# Mutations in a minibinder against BolA-like protein 2

The target is BolA-like protein 2 from placental mammals. Its binding site combines the edge of a β-sheet with the neighboring helices and a connecting loop.

Target sequence: MELSSDYLREKLQRGLEAEHVEVEDTTLNRCATSFRVLVVSAKFEGKPLLQRHRLVNECLAEELPHIHAFEQKTLTPEQWTRERRK

The starting design is an 80-residue minibinder that lays its fifth strand alongside the target's sheet.

Starting sequence: DPNWPFLMRVPFRGGLFADIYADRRINLLVAHIERRLPDGRIVPMNQIISLPVDADNVTRRELELIIRLARRIAERILAQ

Predicted complex (target, then binder):
């Protein structure tokens, strides 16, 4: 299974109908493959943080067993707009 | 929630801490980063990190690893 930033970004965009996705490869020397993602989706509206992260993890259920460390940040479109205006 | 047992809370610097859970539905060890403000309120930092594990048999090594990774996130937050 090839795990690239582009592959994960596209899967998250489709699976969560995300308005914006950022994927950073955070693999360090001699460490297993690791990623950091930012996902912006209306599907997160009205959901507590744990439920949002579960949606991401379920979207990537086939990939997560192969990712040593997976960091995520989940924003609604309104939260994303506010963060960019700072 | 029996599918999301809370395991422990680990304090870091600057009021930051990690709440560590096991997610039994998809076999992850999960750390949620939060911050205690000076006025006593606890706010989420909207960041988590996860590791694949056997959620029914989380090892000491796996706990030590996620704590180390969570601390790295906490230090990054403080540096901002």
């Amino acid at each position: 299974m090839e795990l690239s930033s582009d592959y994960l970004r596209e899967k998250l965009q489709r699976g969560l109908e995300a308005e914006h996705v950022e994927v950073e490869d955070t693999t360090l020397n001699r460490c297993a493959t690791s990623f950091r993602v930012l996902v912006v989706s209306a599907k997160f509206e009205g959901k507590p943080l744990l439920q949002r992260h579960r949606l991401v993890n379920e979207c990537l259920a086939e990939e997560l067993p192969h990712i040593h460390a997976f960091e995520q940040k989940t924003l609604t479109p309104e939260q994303w707009t506010r963060e960019r205006r700072k | 929630d029996p599918n999301w047992p809370f395991l422990m809370r680990v304090p870091f610097r600057g009021g930051l801490f990690a709440d560590i859970y096991a997610d039994r539905r998809i076999n992850l060890l999960v750390a949620h980063i939060e911050r205690r403000l000076p006025d006593g309120r606890i706010v989420p930092m909207n960041q988590i990190i996860s590791l694949p594990v056997d959620a029914d048999n989380v090892t000491r090594r796996e706990l030590e690893l996620i704590i180390r990774l969570a601390r790295r996130i906490a230090e990054r937050i403080l540096a901002q």

All structures and outcomes described here are computed predictions, not experimental measurements. Each mutant is compared with its parent sequence, the best design up to that point.

## R25E+I26K+S50D

Under R25E+I26K+S50D, predicted binding to the target is far worse. In the parent, binder Arg25 lies near the like charge of target Arg54, binder Ile26 rests on target Asn57, and binder Ser50 forms a backbone hydrogen bond with target Phe70. The mutant cannot be placed reliably, so its contacts are unknown. Burying a charge along the paired strands may be costly, but no single mutation can be blamed. The parent sequence is kept.

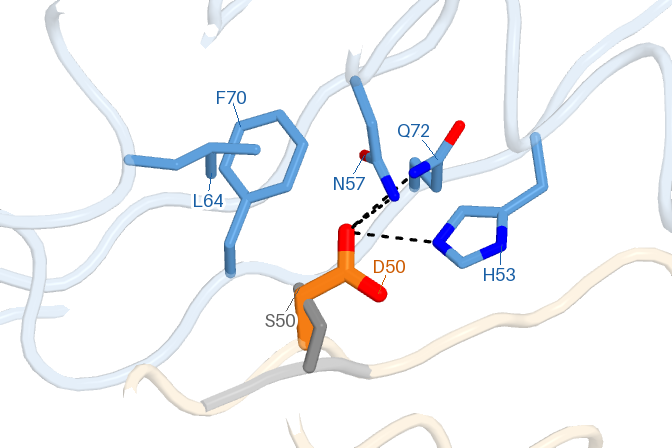
Close-up of S50D, with the old side chain in gray, the new one in orange, and target His53, Asn57, Leu64, Phe70 and Gln72 in blue. Only one of the repeated predictions is pictured each time, with dashes for its possible hydrogen bonds; only those that persist from model to model count as bonds in the text.

## W4Y

The W4Y change is predicted to help binding. Tyrosine in this binder loop lies against target Leu50 and Arg54, just as tryptophan does, so the contacts do not explain the gain. A smaller, more polar ring may suit a position beside a charged side chain. W4Y is carried forward.

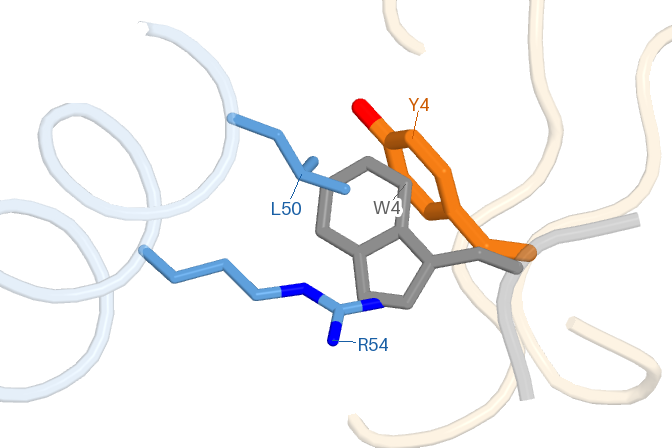
W4Y beside target Leu50 and Arg54.

## P44I+P52F+R76Y

The P44I+P52F+R76Y mutant is modelled as a far weaker binder than the parent sequence. In the parent, binder Pro44 touches target Leu49, binder Pro52 nestles against target Pro65, Ile67 and His68, and binder Arg76 forms a salt bridge with target Glu71. No dependable complex emerges for the mutant. Losing the rigid prolines or the charge pair could each contribute, and none of these mutations is retained.

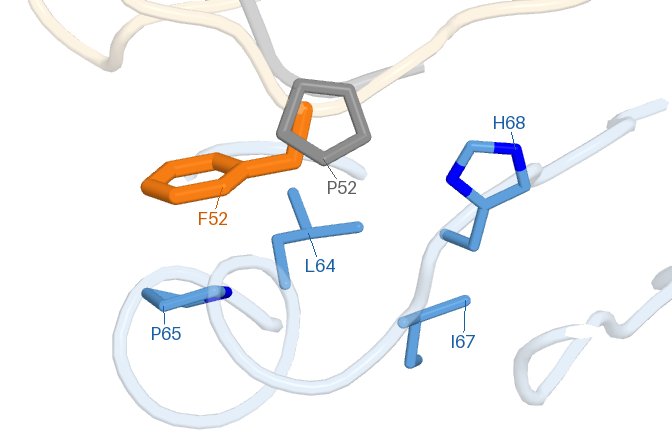
P52F with target Leu64, Pro65, Ile67 and His68.

## N46F+I48R+I73K

Under N46F+I48R+I73K, computed binding is far worse. The parent's Asn46 and Ile48 make backbone hydrogen bonds to target Thr74 and Gln72, respectively, and its helical Ile73 contacts target Glu71. The mutant's position on the target is uncertain. Bulky side chains at binder positions 46 and 48 might hold the strands apart, although their effects are not separated here. The parent stands.

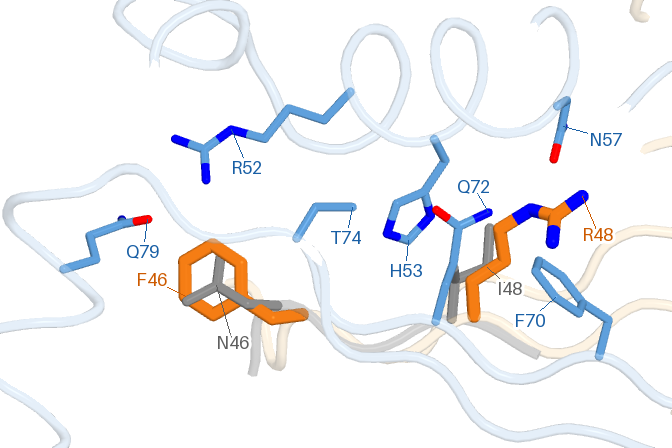
N46F+I48R among target Arg52, His53, Asn57, Phe70, Gln72, Thr74 and Gln79.

## L69F

The L69F change is roughly neutral for predicted binding. Leu69, in the binder's helix, only grazes target Ala69, whereas phenylalanine reaches far enough to sit against it. An alanine offers little surface to bury, which may be why closer contact brings no clear benefit. Leucine stays.

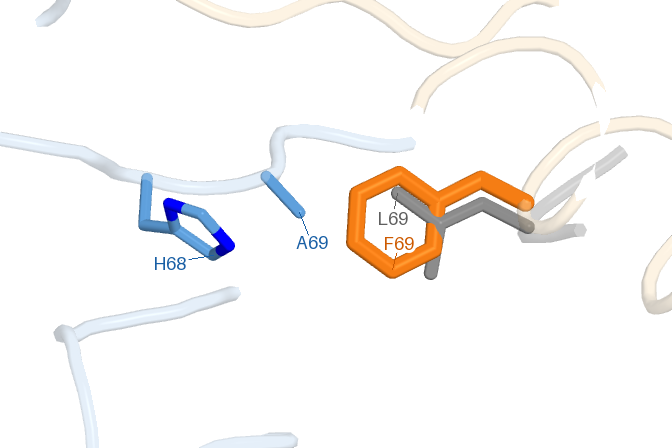
L69F near target His68 and Ala69.

## I48Y+P52V

The I48Y+P52V mutant is expected to bind far more weakly than the parent sequence. Binder Tyr48 preserves the contacts with target His53 and Gln72 and adds a hydrogen bond to target Asn57. Binder Val52 still meets target Pro65 but loses Ile67 and His68, and binder Gln47 loses its hydrogen bond to target Glu71. Crowding by tyrosine, a poorer fit of valine, or both may outweigh the new bond. Neither mutation is kept.

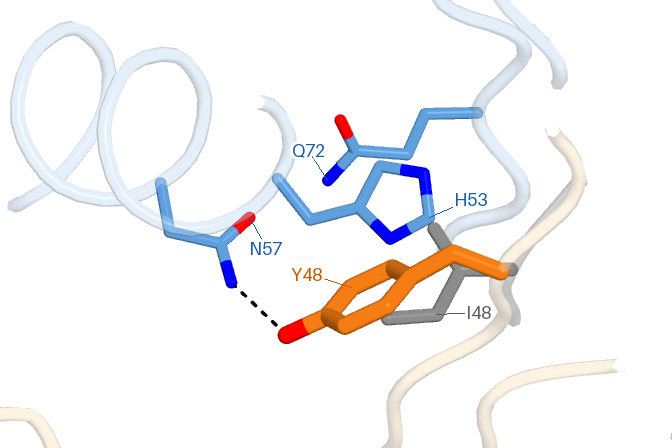
I48Y with target His53, Asn57 and Gln72.

## I48G

Under I48G, predicted binding is better. Glycine in the binder's fifth strand gives up side-chain packing with target His53 and Gln72 but keeps the backbone bond to Gln72. Binder His32 now packs against and hydrogen-bonds to target His53, and binder Tyr21 meets target Leu50. Removing the side chain seems to let these neighbors approach, offsetting lost contacts from binder Asn46 to target Leu49 and binder Gln47 to target Glu71. I48G joins the parent sequence.

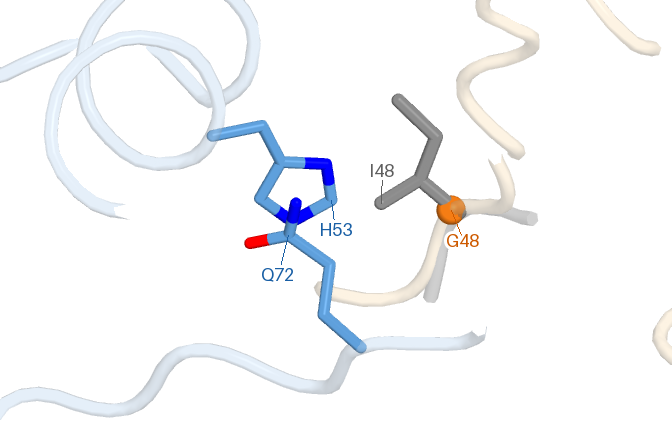
I48G beside target His53 and Gln72.

## Y21Q+L51V+I73K

The Y21Q+L51V+I73K change hurts modelled binding. Binder Gln21 and Val51 only brush target Leu50 and Ala69, respectively, where their predecessors pack, and binder Tyr4 also loses target Leu50. Binder Lys73 gains a salt bridge to target Glu71 but sits near the positive target Arg36. Reduced nonpolar packing and charge repulsion are both plausible costs. The parent is unchanged.

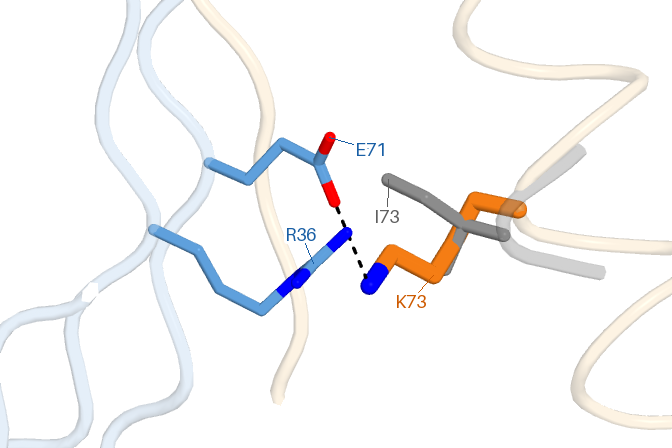
I73K with target Arg36 and Glu71.

## I49V

The I49V mutant is predicted to bind about as well as the parent sequence. Valine maintains this strand position's contact with target Glu71, although binder Leu51 loses its packing against target Ala69. Isoleucine and valine are both β-branched and well suited to strands, which probably explains the tolerance. The parent keeps isoleucine.

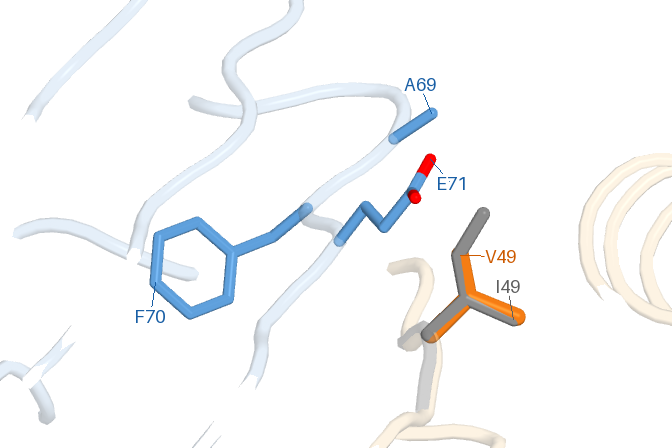
I49V alongside target Ala69, Phe70 and Glu71.

## S50I

Under S50I, expected binding is far worse. Binder Ile50 retains the backbone bond to target Phe70 and adds packing against target Asn57, Phe70 and Gln72. However, binder Tyr21 loses target Leu50, and binder Pro52 loses target His68. The larger, nonpolar side chain may cover polar groups and disturb the fit elsewhere, so extra local contact need not improve an interface. Serine stays.

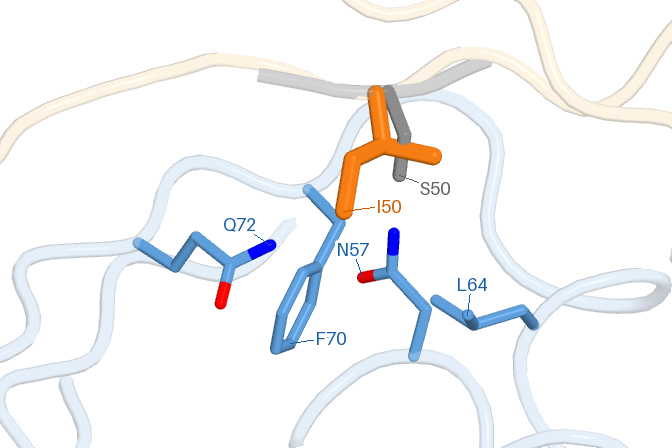
S50I among target Asn57, Leu64, Phe70 and Gln72.

## N46A+Q47R+L65R

The N46A+Q47R+L65R change is about neutral for computed binding. Binder Ala46 keeps the backbone bond to target Thr74 but loses asparagine's hydrogen bond to target Arg52 and contact with target Leu75. Binder Arg47 forms a salt bridge with target Glu71 near the like-charged target Lys73, while binder Arg65 hydrogen-bonds to and lies against target His68. Gains and losses may cancel, and the mutations are not adopted.

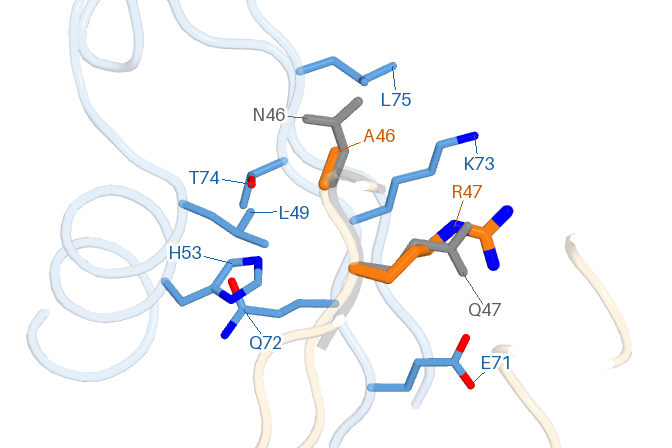
N46A+Q47R with target Leu49, His53, Glu71, Gln72, Lys73, Thr74 and Leu75.

## E34Y+L65F

The E34Y+L65F mutant is predicted to be a stronger binder than the parent sequence. In the binder's third strand, Glu34 has no consistent partner, whereas Tyr34 reaches target Leu49. In its helix, Phe65 rests against target His68, which leucine scarcely reaches. Binder Ser50 gains a hydrogen bond to target Asn57 and packing with Phe70, while binder Ile49 and Pro52 loosen from target Glu71 and His68, respectively. The rings plausibly bury more surface, but neither can be credited alone. Both mutations are carried forward.

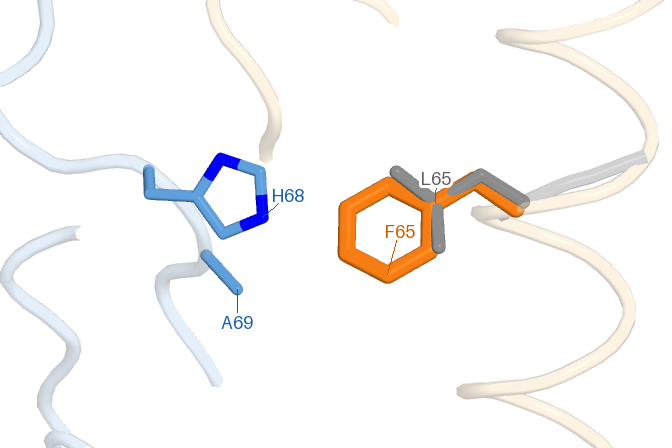
L65F beside target His68 and Ala69.

## I49V in the parent carrying E34Y+L65F

Under I49V, predicted binding is again essentially unaffected. Binder Val49 restores packing with target Glu71, and binder Pro52 regains target His68. In exchange, binder Ser50 loses its side-chain contacts with target Asn57 and Phe70, and binder Leu51 loses target Ala69. The trade appears even, and the parent stands.

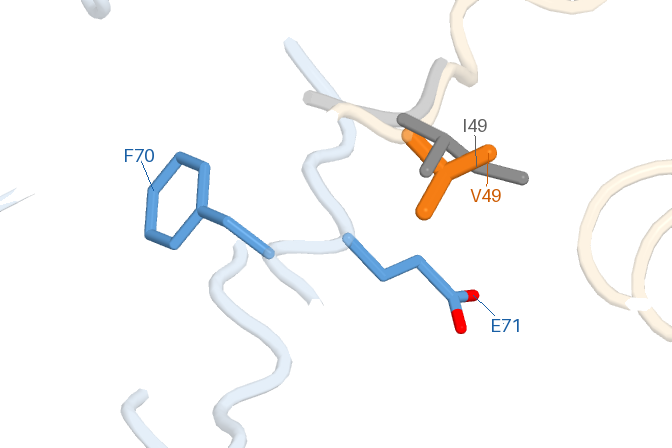
I49V with target Phe70 and Glu71.

## Q47R

The Q47R change is close to neutral for modelled binding. Both side chains extend from the binder's fifth strand to lie along target Lys73. Arginine brings a like charge near that lysine and here forms no salt bridge with target Glu71. Flexibility and surrounding water may soften the repulsion. Glutamine is kept.

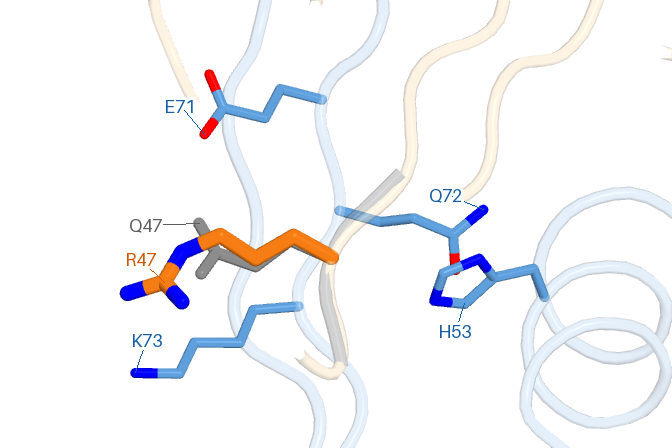
Q47R near target His53, Glu71, Gln72 and Lys73.

## I33F

The I33F mutant is computed to be a weaker binder than the parent sequence. Either residue makes only glancing contact with target Leu49, so the interface offers no explanation. The ring might instead unsettle the binder's third strand, which carries His32 and Tyr34. Isoleucine stays.

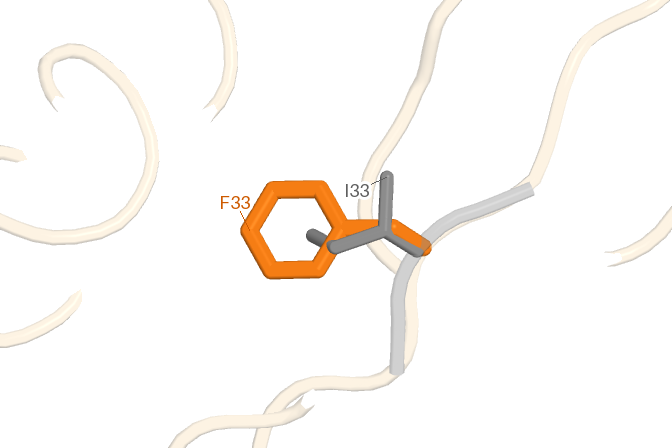
I33F, with no target residue close enough to be drawn.

## R25D

Under R25D, predicted binding is about the same. Arg25, in a binder loop, forms a salt bridge with target Glu58 but lies near the positive target Arg54. Aspartate loses both interactions and hardly reaches that arginine. Removing an attraction together with a repulsion probably leaves little net effect. The mutation is not kept.

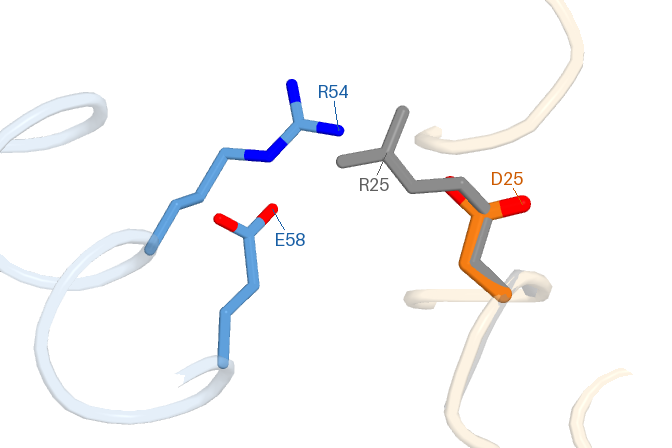
R25D with target Arg54 and Glu58.

## V30N+I49V+L51I

The V30N+I49V+L51I change is predicted to help binding. In the binder's third strand, Asn30 hydrogen-bonds to target Asn57, which valine only skims. Binder Val49 settles against target Glu71, Ile51 of the binder makes lighter contact with target Ala69 than leucine does, and binder Pro52 regains target His68. Losses include the salt bridge from binder Asp1 to target Arg54. Pairing the asparagine amides is a plausible source of the gain, since I49V alone is neutral, but V30N is not separated from L51I. All three are kept.

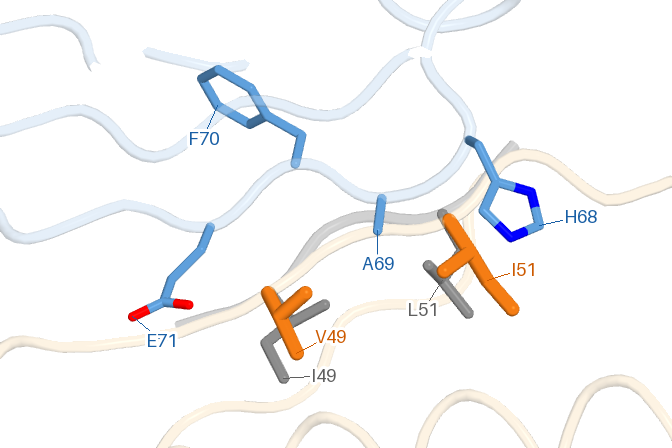
I49V+L51I alongside target His68, Ala69, Phe70 and Glu71.

## W4Y+V30N+E34Y+I48G+I49V+L51I+L65F

This combination is the best design of the series. Its interface is modelled with confidence, and it is predicted to bind far better than the starting design.

Final sequence: DPNYPFLMRVPFRGGLFADIYADRRINLLNAHIYRRLPDGRIVPMNQGVSIPVDADNVTRRELEFIIRLARRIAERILAQ

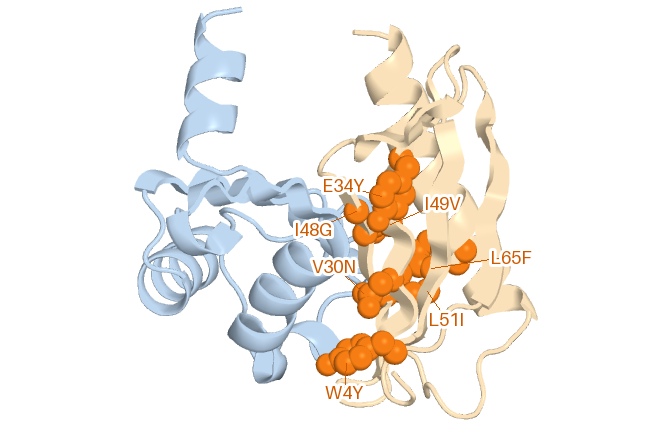
The whole final complex, with the target in pale blue, the binder in pale orange, and side chains that differ from the start as orange spheres.

## What this target wants from a binder

The predictions favor a binder whose backbone at positions 46, 48 and 50 pairs with target Thr74, Gln72 and Phe70. Small residues suit the middle of this stretch: glycine at 48, which appears to let binder His32 reach target His53, and serine at 50, which can hydrogen-bond to target Asn57.

Around that strand, the favored designs place rings against the target: binder Tyr4 on target Arg54, Tyr21 on target Leu50, Tyr34 on target Leu49 and Phe65 on target His68. Binder Pro52 fits against target Pro65 and the adjoining loop, binder Asn30 gives target Asn57 a polar partner, and binder Ile73 and Arg76 meet target Glu71. Apart from Tyr4, these preferences rest on combined mutations and are less certain.

The predictions tolerate the single substitutions tried at binder positions 25, 47, 49 and 69. They disfavor isoleucine at 50 and phenylalanine at 33, along with combinations that enlarge residue 48, put a charge at 50 or 73, or replace Pro52.